# A minibinder against a Dreissena polymorpha BEN domain-containing protein

The surface covered by the binder was mostly helical. It combined the target's N-terminal stretch, a short loop and a later helix, with charged and nonpolar side chains lying side by side. The target was a BEN domain-containing protein from Dreissena polymorpha, possibly a single domain of it, and the binder was a 74-residue minibinder.

Target sequence: MAIAQAMCRLFTFHQLVTCSMKGATTTTGSPRPSLPAAERNAIIDVIAKTVDKPLVDVEEKMRGCLRHLRLMNN

Starting binder: SEDEEYFRILARLLEAAARGERRLSEATVRRILHDLRRRRREQGRSYSPRALRLADRAIRAAERELRRKRRARQ

Predicted structure:
Amino acid sequence: MAIAQAMCRLFTFHQLVTCSMKGATTTTGSPRPSLPAAERNAIIDVIAKTVDKPLVDVEEKMRGCLRHLRLMNN
Amino acid sequence: SEDEEYFRILARLLEAAARGERRLSEATVRRILHDLRRRRREQGRSYSPRALRLADRAIRAAERELRRKRRARQ
């Protein structure tokens, strides 16, 4: 999947499995940092323009990719 | 194709960085270039002509961005 492959090139594996799109608190209250904003925002915009989709749809797809990678990391 | 989409995303991202519109770290650009060169070398014969052109476009943009960063360091 092109989006997931691009994310794997822009971010380190550590970032992909430890970070969220905009920061979040886990169920236990532990903070989860956001992906680096400059690179995150750049790739969201580029993907949206390339596949002609709204930014929110691209963000949701990327969120799914992060969720999948976190599950695989366990 | 998925390969064309991946290369197009990367080419557009790297070109925006080279134009100063987006900021990518040197480490990120090097990571992307390494992957592009590896794919070109190992899988280039299997890519469509369009995918090859997009991969080469992305490689050139990454190389240009690295030269720009190196000159800024002097």

All structures and binding effects described here came from computation rather than measurement. Each mutant was made from the best design up to that point, called the current lead, and compared with it.

## The target's N-terminal stretch

With E2->D, the binder was predicted to hold the target much as before. E2, at the start of binder helix 1, had rested against target M1 and A2 and formed hydrogen bonds to the M1 backbone and to Q5. The shorter aspartate only grazed M1 and A2, suggesting that those bonds contributed little. The starting design remained the current lead.

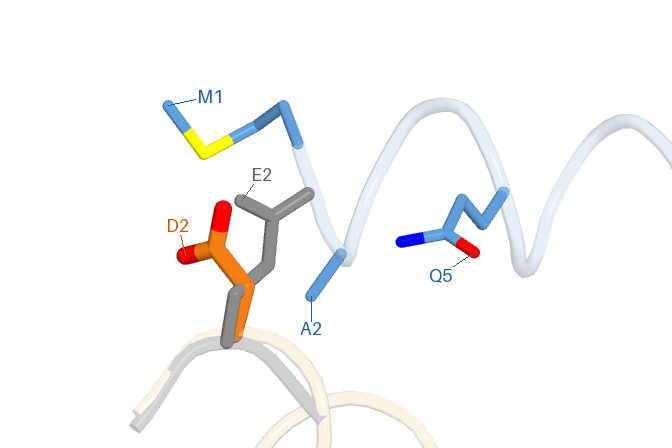
E2->D beside target M1, A2 and Q5, with the old side chain in gray, the new one in orange and target residues in blue. Dashes in these pictures mark polar contacts in a single prediction; a bond that most other predictions lack is treated as absent in the text.

The I32->E mutant's modelled affinity appeared far lower than the current lead's. I32, in binder helix 2, had lain against target R9, whereas the glutamate could not be placed reliably. An acid near an arginine might look attractive, but arginine also has a hydrocarbon stem that may have suited a nonpolar neighbour here. Without a dependable structure, that explanation stayed a guess. The edit was dropped.

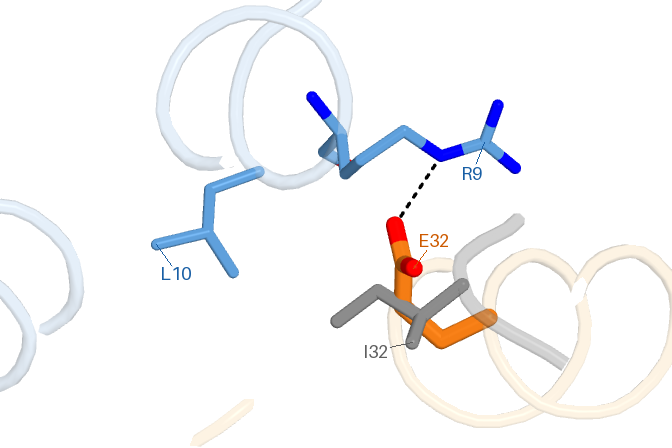
I32->E with target R9 and L10.

## The patch around target L10

For T28->F, predicted binding was lower. The threonine in binder helix 2 had touched target L10, and the phenylalanine reached F11 and E39 as well. Other contacts formed, including some between the binder's loop and target E39, but binder E2 and Y6 lost their packing against target A2, as did binder R12 against T50. The large ring may have shifted helix 1, and T28 stayed.

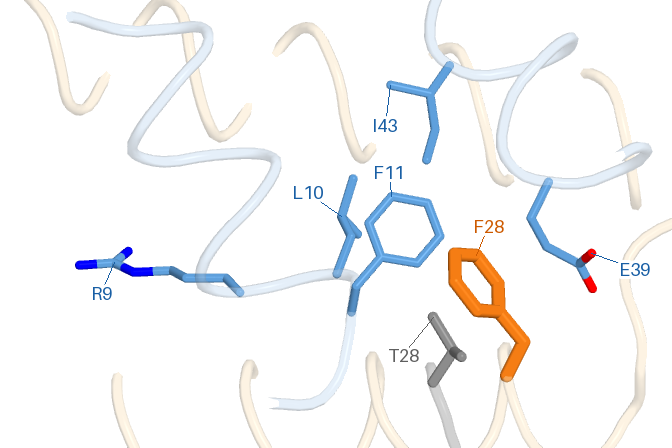
T28->F with target R9, L10, F11, E39 and I43.

With L13->F, the binder was expected to bind less avidly. L13, in binder helix 1, had fitted against the nonpolar target residues L10, A42 and V46. Phenylalanine kept L10 and V46 but exchanged A42 for I43, while binder R31 lost its hydrogen bond to the target L10 backbone. The ring had suitable chemistry for this patch but probably an awkward shape, and it was not kept.

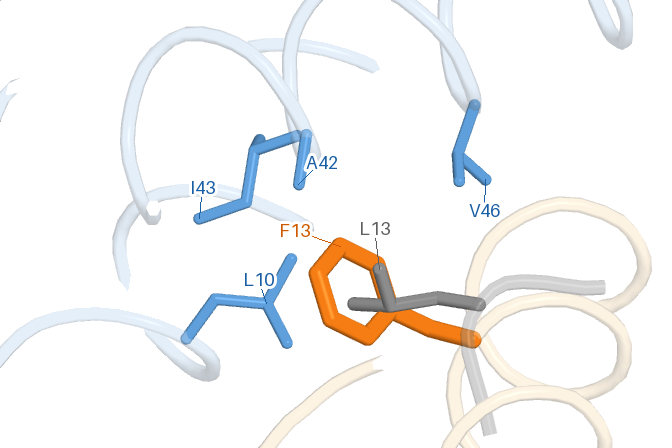
L13->F with target L10, A42, I43 and V46.

## The face carrying target Q5 and R9

The Y6->E mutant's computed affinity was higher than the current lead's. The tyrosine in binder helix 1 had stretched across target A2, Q5, A6 and R9. Glutamate covered less of that face, touching Q5, but formed a salt bridge with R9. Several neighbours rearranged: binder L10 met target R9, binder L24 met E39, and binder I32 moved from R9 to target L10. Either the charge pairing or this resettling could have helped. The mutant became the current lead.

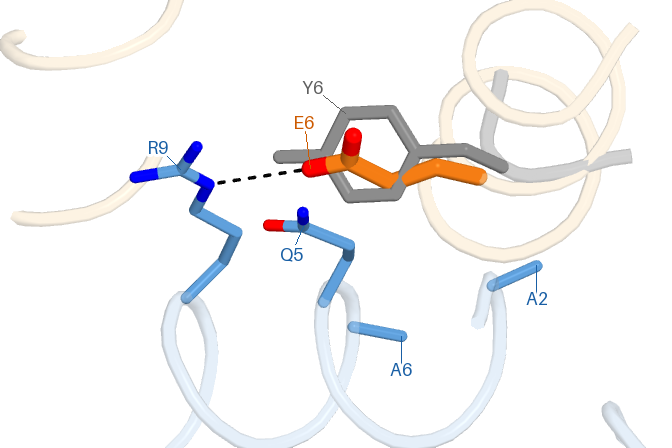
Y6->E with target A2, Q5, A6 and R9.

For E6->H, modelled binding held about steady. Histidine gave up the salt bridge to target R9, but touched A2 and hydrogen-bonded to Q5, and binder R38 no longer sat near the like charge of R9. The salt bridge was therefore apparently replaceable, with two different polar residues smaller than tyrosine serving similarly. E6 was retained.

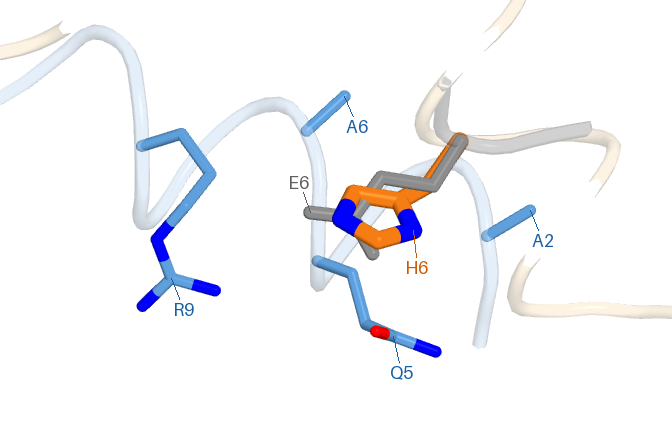
E6->H with target A2, Q5, A6 and R9.

## Along the target's later helix

With R23->K, the binder was predicted to bind about as before. Arginine and lysine at this binder loop position both only skimmed target A38 and E39. The swap preserved the positive charge and had little contact to disturb, and the current lead was unchanged.

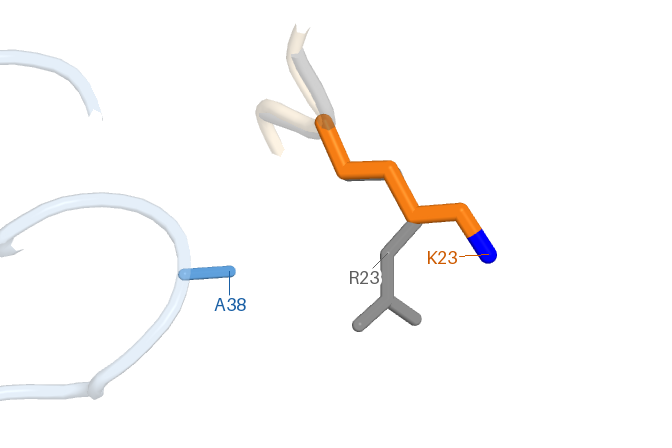
R23->K near target A38.

The L13->I mutant's predicted affinity fell far below the current lead's. Isoleucine still touched target L10 and V46, but traded A42 for I43, as phenylalanine had. Binder R8 also came away from target T50, although binder T28 gained a hydrogen bond to E39. Since isoleucine matches leucine in size but branches closer to the backbone, shape was the likely cause. L13 stayed.

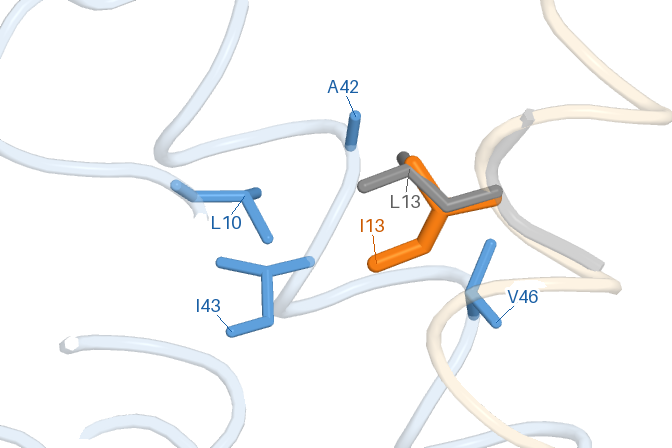
L13->I with target L10, A42, I43 and V46.

For L13->V, computed binding was far lower. The shorter valine retained only target V46, losing L10 and A42. New contacts from binder R12 to V46 and from binder T28 to target E39 did not compensate, and the edit was discarded. Every replacement tried for L13 had lost A42, which suggested that leucine's particular reach mattered beyond its hydrophobicity.

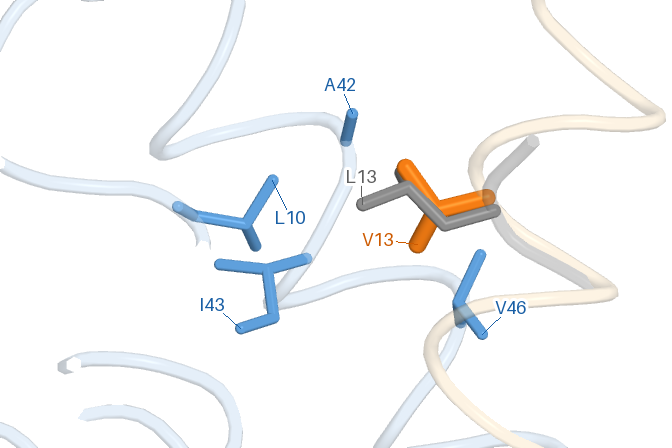
L13->V with target L10, A42, I43 and V46.

## Target R9 and the rim of the site

With R39->D, the binder was expected to bind more avidly. In the current lead, R39 of binder helix 2 had leaned on target R9, bringing two positive charges together. Aspartate turned that likely repulsion into a salt bridge. Binder D35 gave up its own bridge to R9, while binder I32 regained contact with that arginine. The charge reversal plausibly explained the gain, and the edit was carried forward alongside E6.

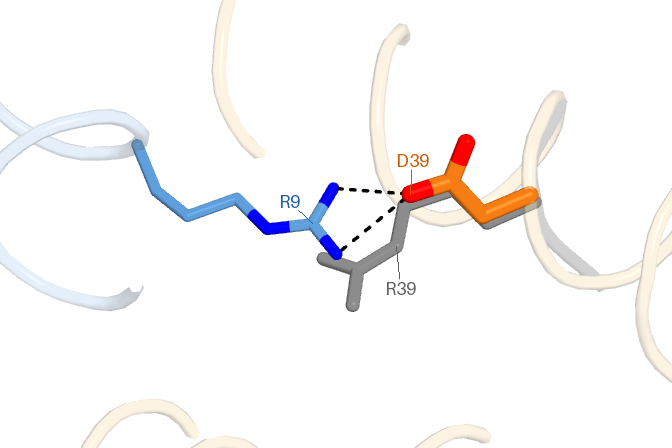
R39->D with target R9.

The E5->L mutant's modelled affinity rose above the current lead's. Both side chains, on binder helix 1, lay against target A2 and V51. Those partners are nonpolar, so leucine probably suited them better than a carboxylate, which is costly to shield from water. Binder E6 also gained contact with A2, and binder L10 with target A6. This mutant became the current lead.

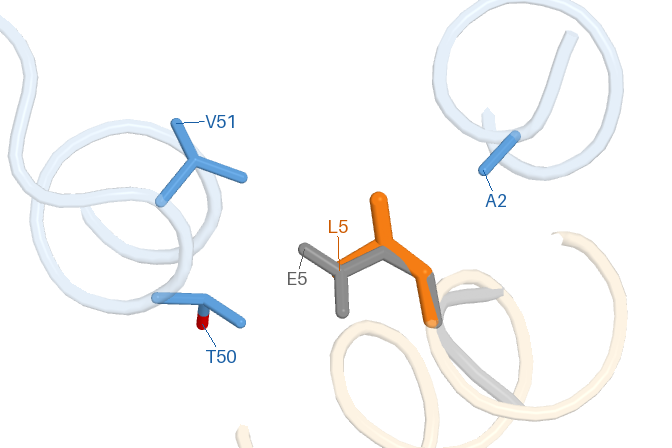
E5->L with target A2, T50 and V51.

For R23->K, tried again in this newer background, predicted binding was essentially steady. Either side chain again made only glancing contact with target A38 and E39, consistent with a position at the margin of the interface. R23 was left in place.

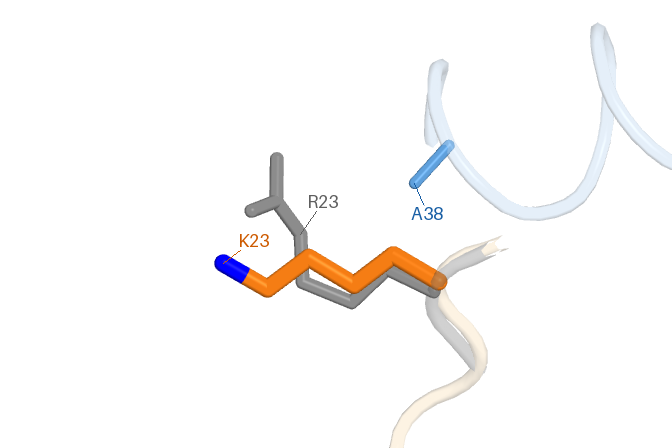
R23->K beside target A38.

With D39->Y, the binder was predicted to bind far less avidly. Tyrosine offered target R9 a hydrogen bond in place of the salt bridge. Binder D35 resumed its bridge to R9, but the hydrogen bonds from the binder S25 backbone to target E39 and from binder R31 to the target L10 backbone disappeared. Removing the charge and adding bulk seemed to unsettle distant contacts too. D39 stayed.

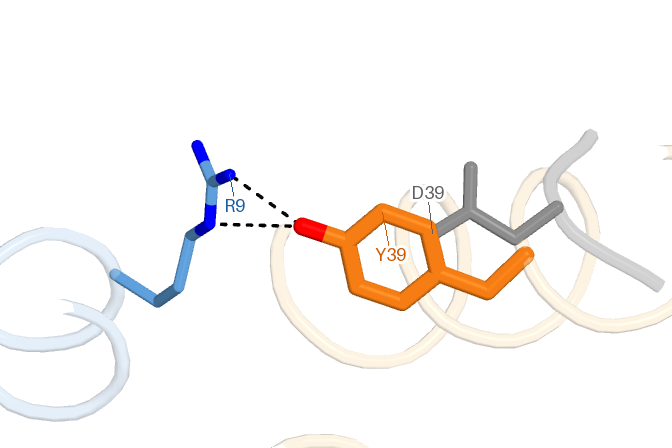
D39->Y with target R9, the old binder superimposed on the new pose.

The R22->H mutant's computed affinity seemed about the same as the current lead's. R22, in the binder's loop, had lain over target A42 and D45 and formed a salt bridge with D45, while sitting near the positive K49. Histidine kept the packing, hydrogen-bonded to D45 and avoided the like-charge pairing. Weaker attraction may have been balanced by less repulsion. The edit was not adopted.

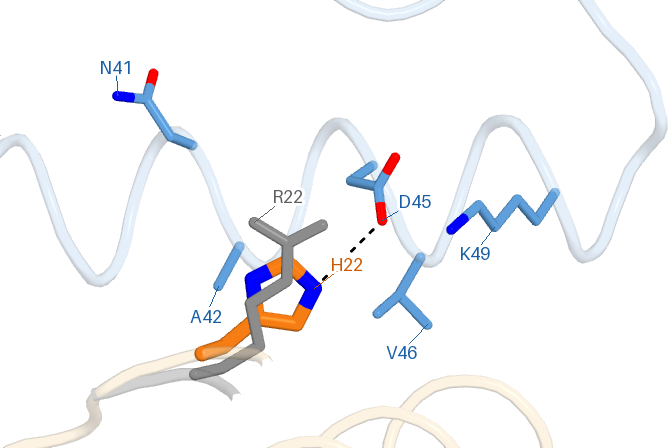
R22->H with target N41, A42, D45, V46 and K49.

## The patch at target A2 and V51

For L5->W, modelled binding was lower. Tryptophan touched target A2 and V51 just as leucine had, but the neighbouring contacts of binder E6 with A2 and binder L10 with target A6 were lost. Although others appeared, such as binder I9 against target V46, the bulky indole probably kept helix 1 from seating as well. L5 was retained.

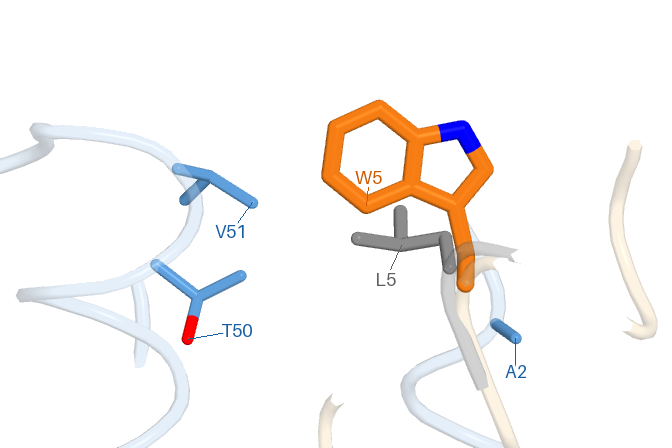
L5->W with target A2, T50 and V51.

With L5->V, the binder was expected to bind much as it already did. Valine kept target A2 but fell short of V51, and binder L10 lost target A6 while binder T28 gained E39. Taken with the glutamate and tryptophan results, this suggested that a modest aliphatic side chain mattered more than reaching V51. The current lead kept its leucine.

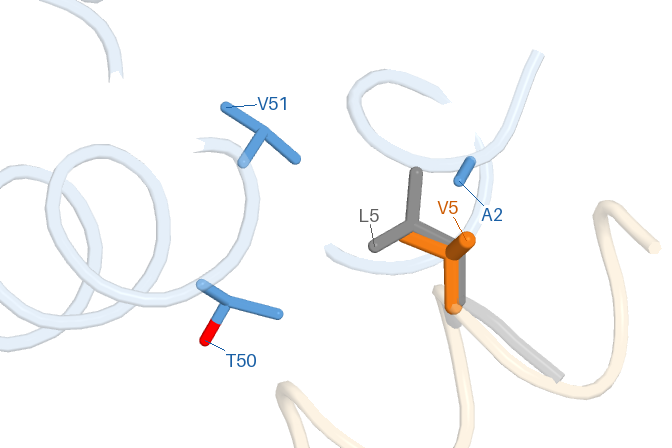
L5->V with target A2, T50 and V51.

## The target's short loop and charged side chains

The R31->F mutant's predicted affinity was roughly level with the current lead's. R31, in binder helix 2, had hydrogen-bonded to the backbone of target L10. Phenylalanine instead spread over target R9, L10, F11 and T12, while binder T28 lost touch with target L10 and binder I32 with R9. The wider nonpolar contact apparently only repaid what was lost, and R31 stayed.

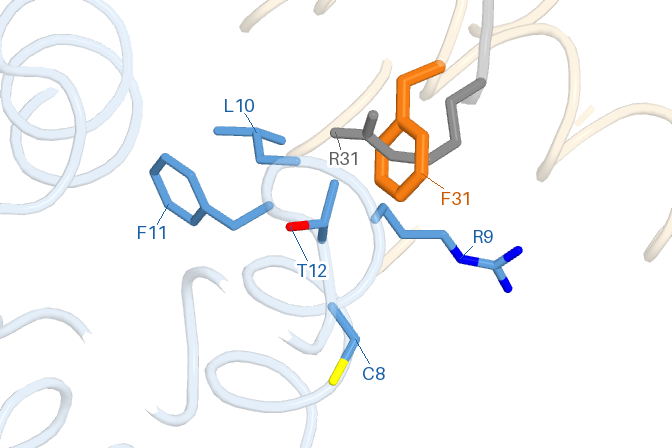
R31->F with target C8, R9, L10, F11 and T12.

For R22->M, computed binding was lower. Methionine lay against target A42 and V46 and removed the like charge near K49, but no longer engaged D45. Since histidine had kept a hydrogen bond to D45 and been tolerated, this loop position seemed to need a polar partner for that aspartate. The edit was dropped.

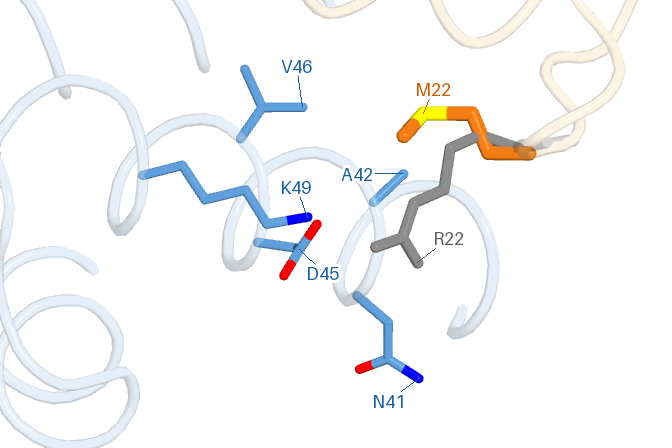
R22->M with target N41, A42, D45, V46 and K49.

With D39->L, the binder was predicted to hold the target far less avidly. Leucine lost the salt bridge to target R9 and found no lasting contact of its own. As with tyrosine, binder D35 paired with R9 and the binder S25 backbone lost its hydrogen bond to target E39. An acid at position 35 thus appeared to be no substitute for one at 39, and D39 was kept.

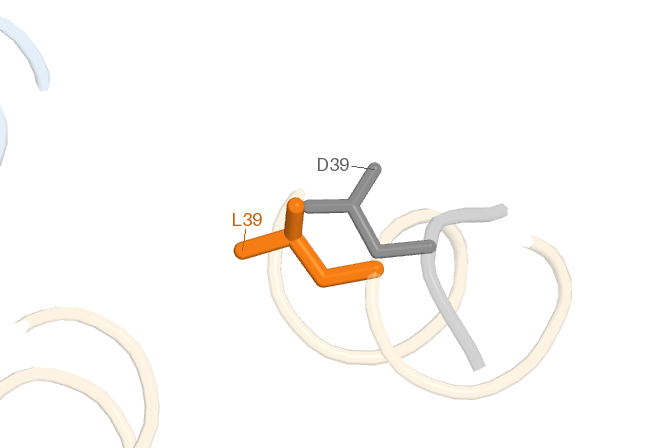
D39->L, the old binder superimposed on the new pose, with no target residue near enough to draw.

## The whole interface

The best design overall carried E5->L/Y6->E/R39->D. Its predicted binding was far better than the starting design's, and its interface was modelled with confidence.

Final binder: SEDELEFRILARLLEAAARGERRLSEATVRRILHDLRRDRREQGRSYSPRALRLADRAIRAAERELRRKRRARQ

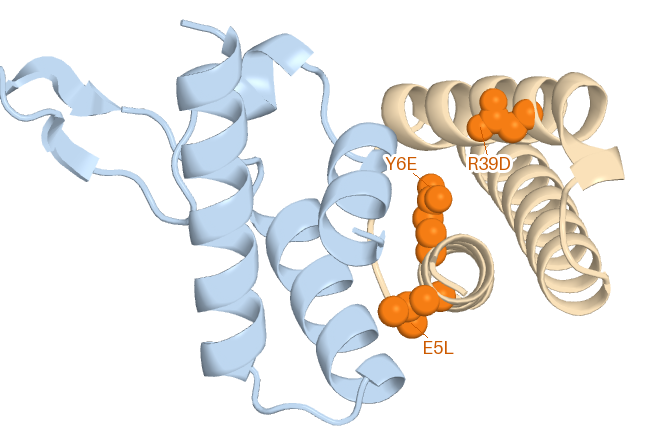
The whole final complex, with the target in pale blue, the binder in pale orange and the side chains from E5->L/Y6->E/R39->D as orange spheres.

The predictions favored a binder that fitted the target's nonpolar patches closely and complemented the charge of target R9. They preferred leucine at binder position 13, against target L10, A42 and V46, and leucine or valine at position 5, against A2. Near target R9 they favored aspartate at binder position 39, glutamate or histidine at 6, and isoleucine over glutamate at 32. Binder position 22 did best with a polar partner for target D45, either arginine or histidine, while positions 2, 23 and 31 tolerated the replacements tried.

The predictions argued against large rings at binder positions 5, 13 and 28, branching close to the backbone at 13, and a nonpolar residue at 22. They also disfavored a positive or uncharged residue at 39 and glutamate at 5 or 32, so negative charge paid off only where it was placed to pair with target R9.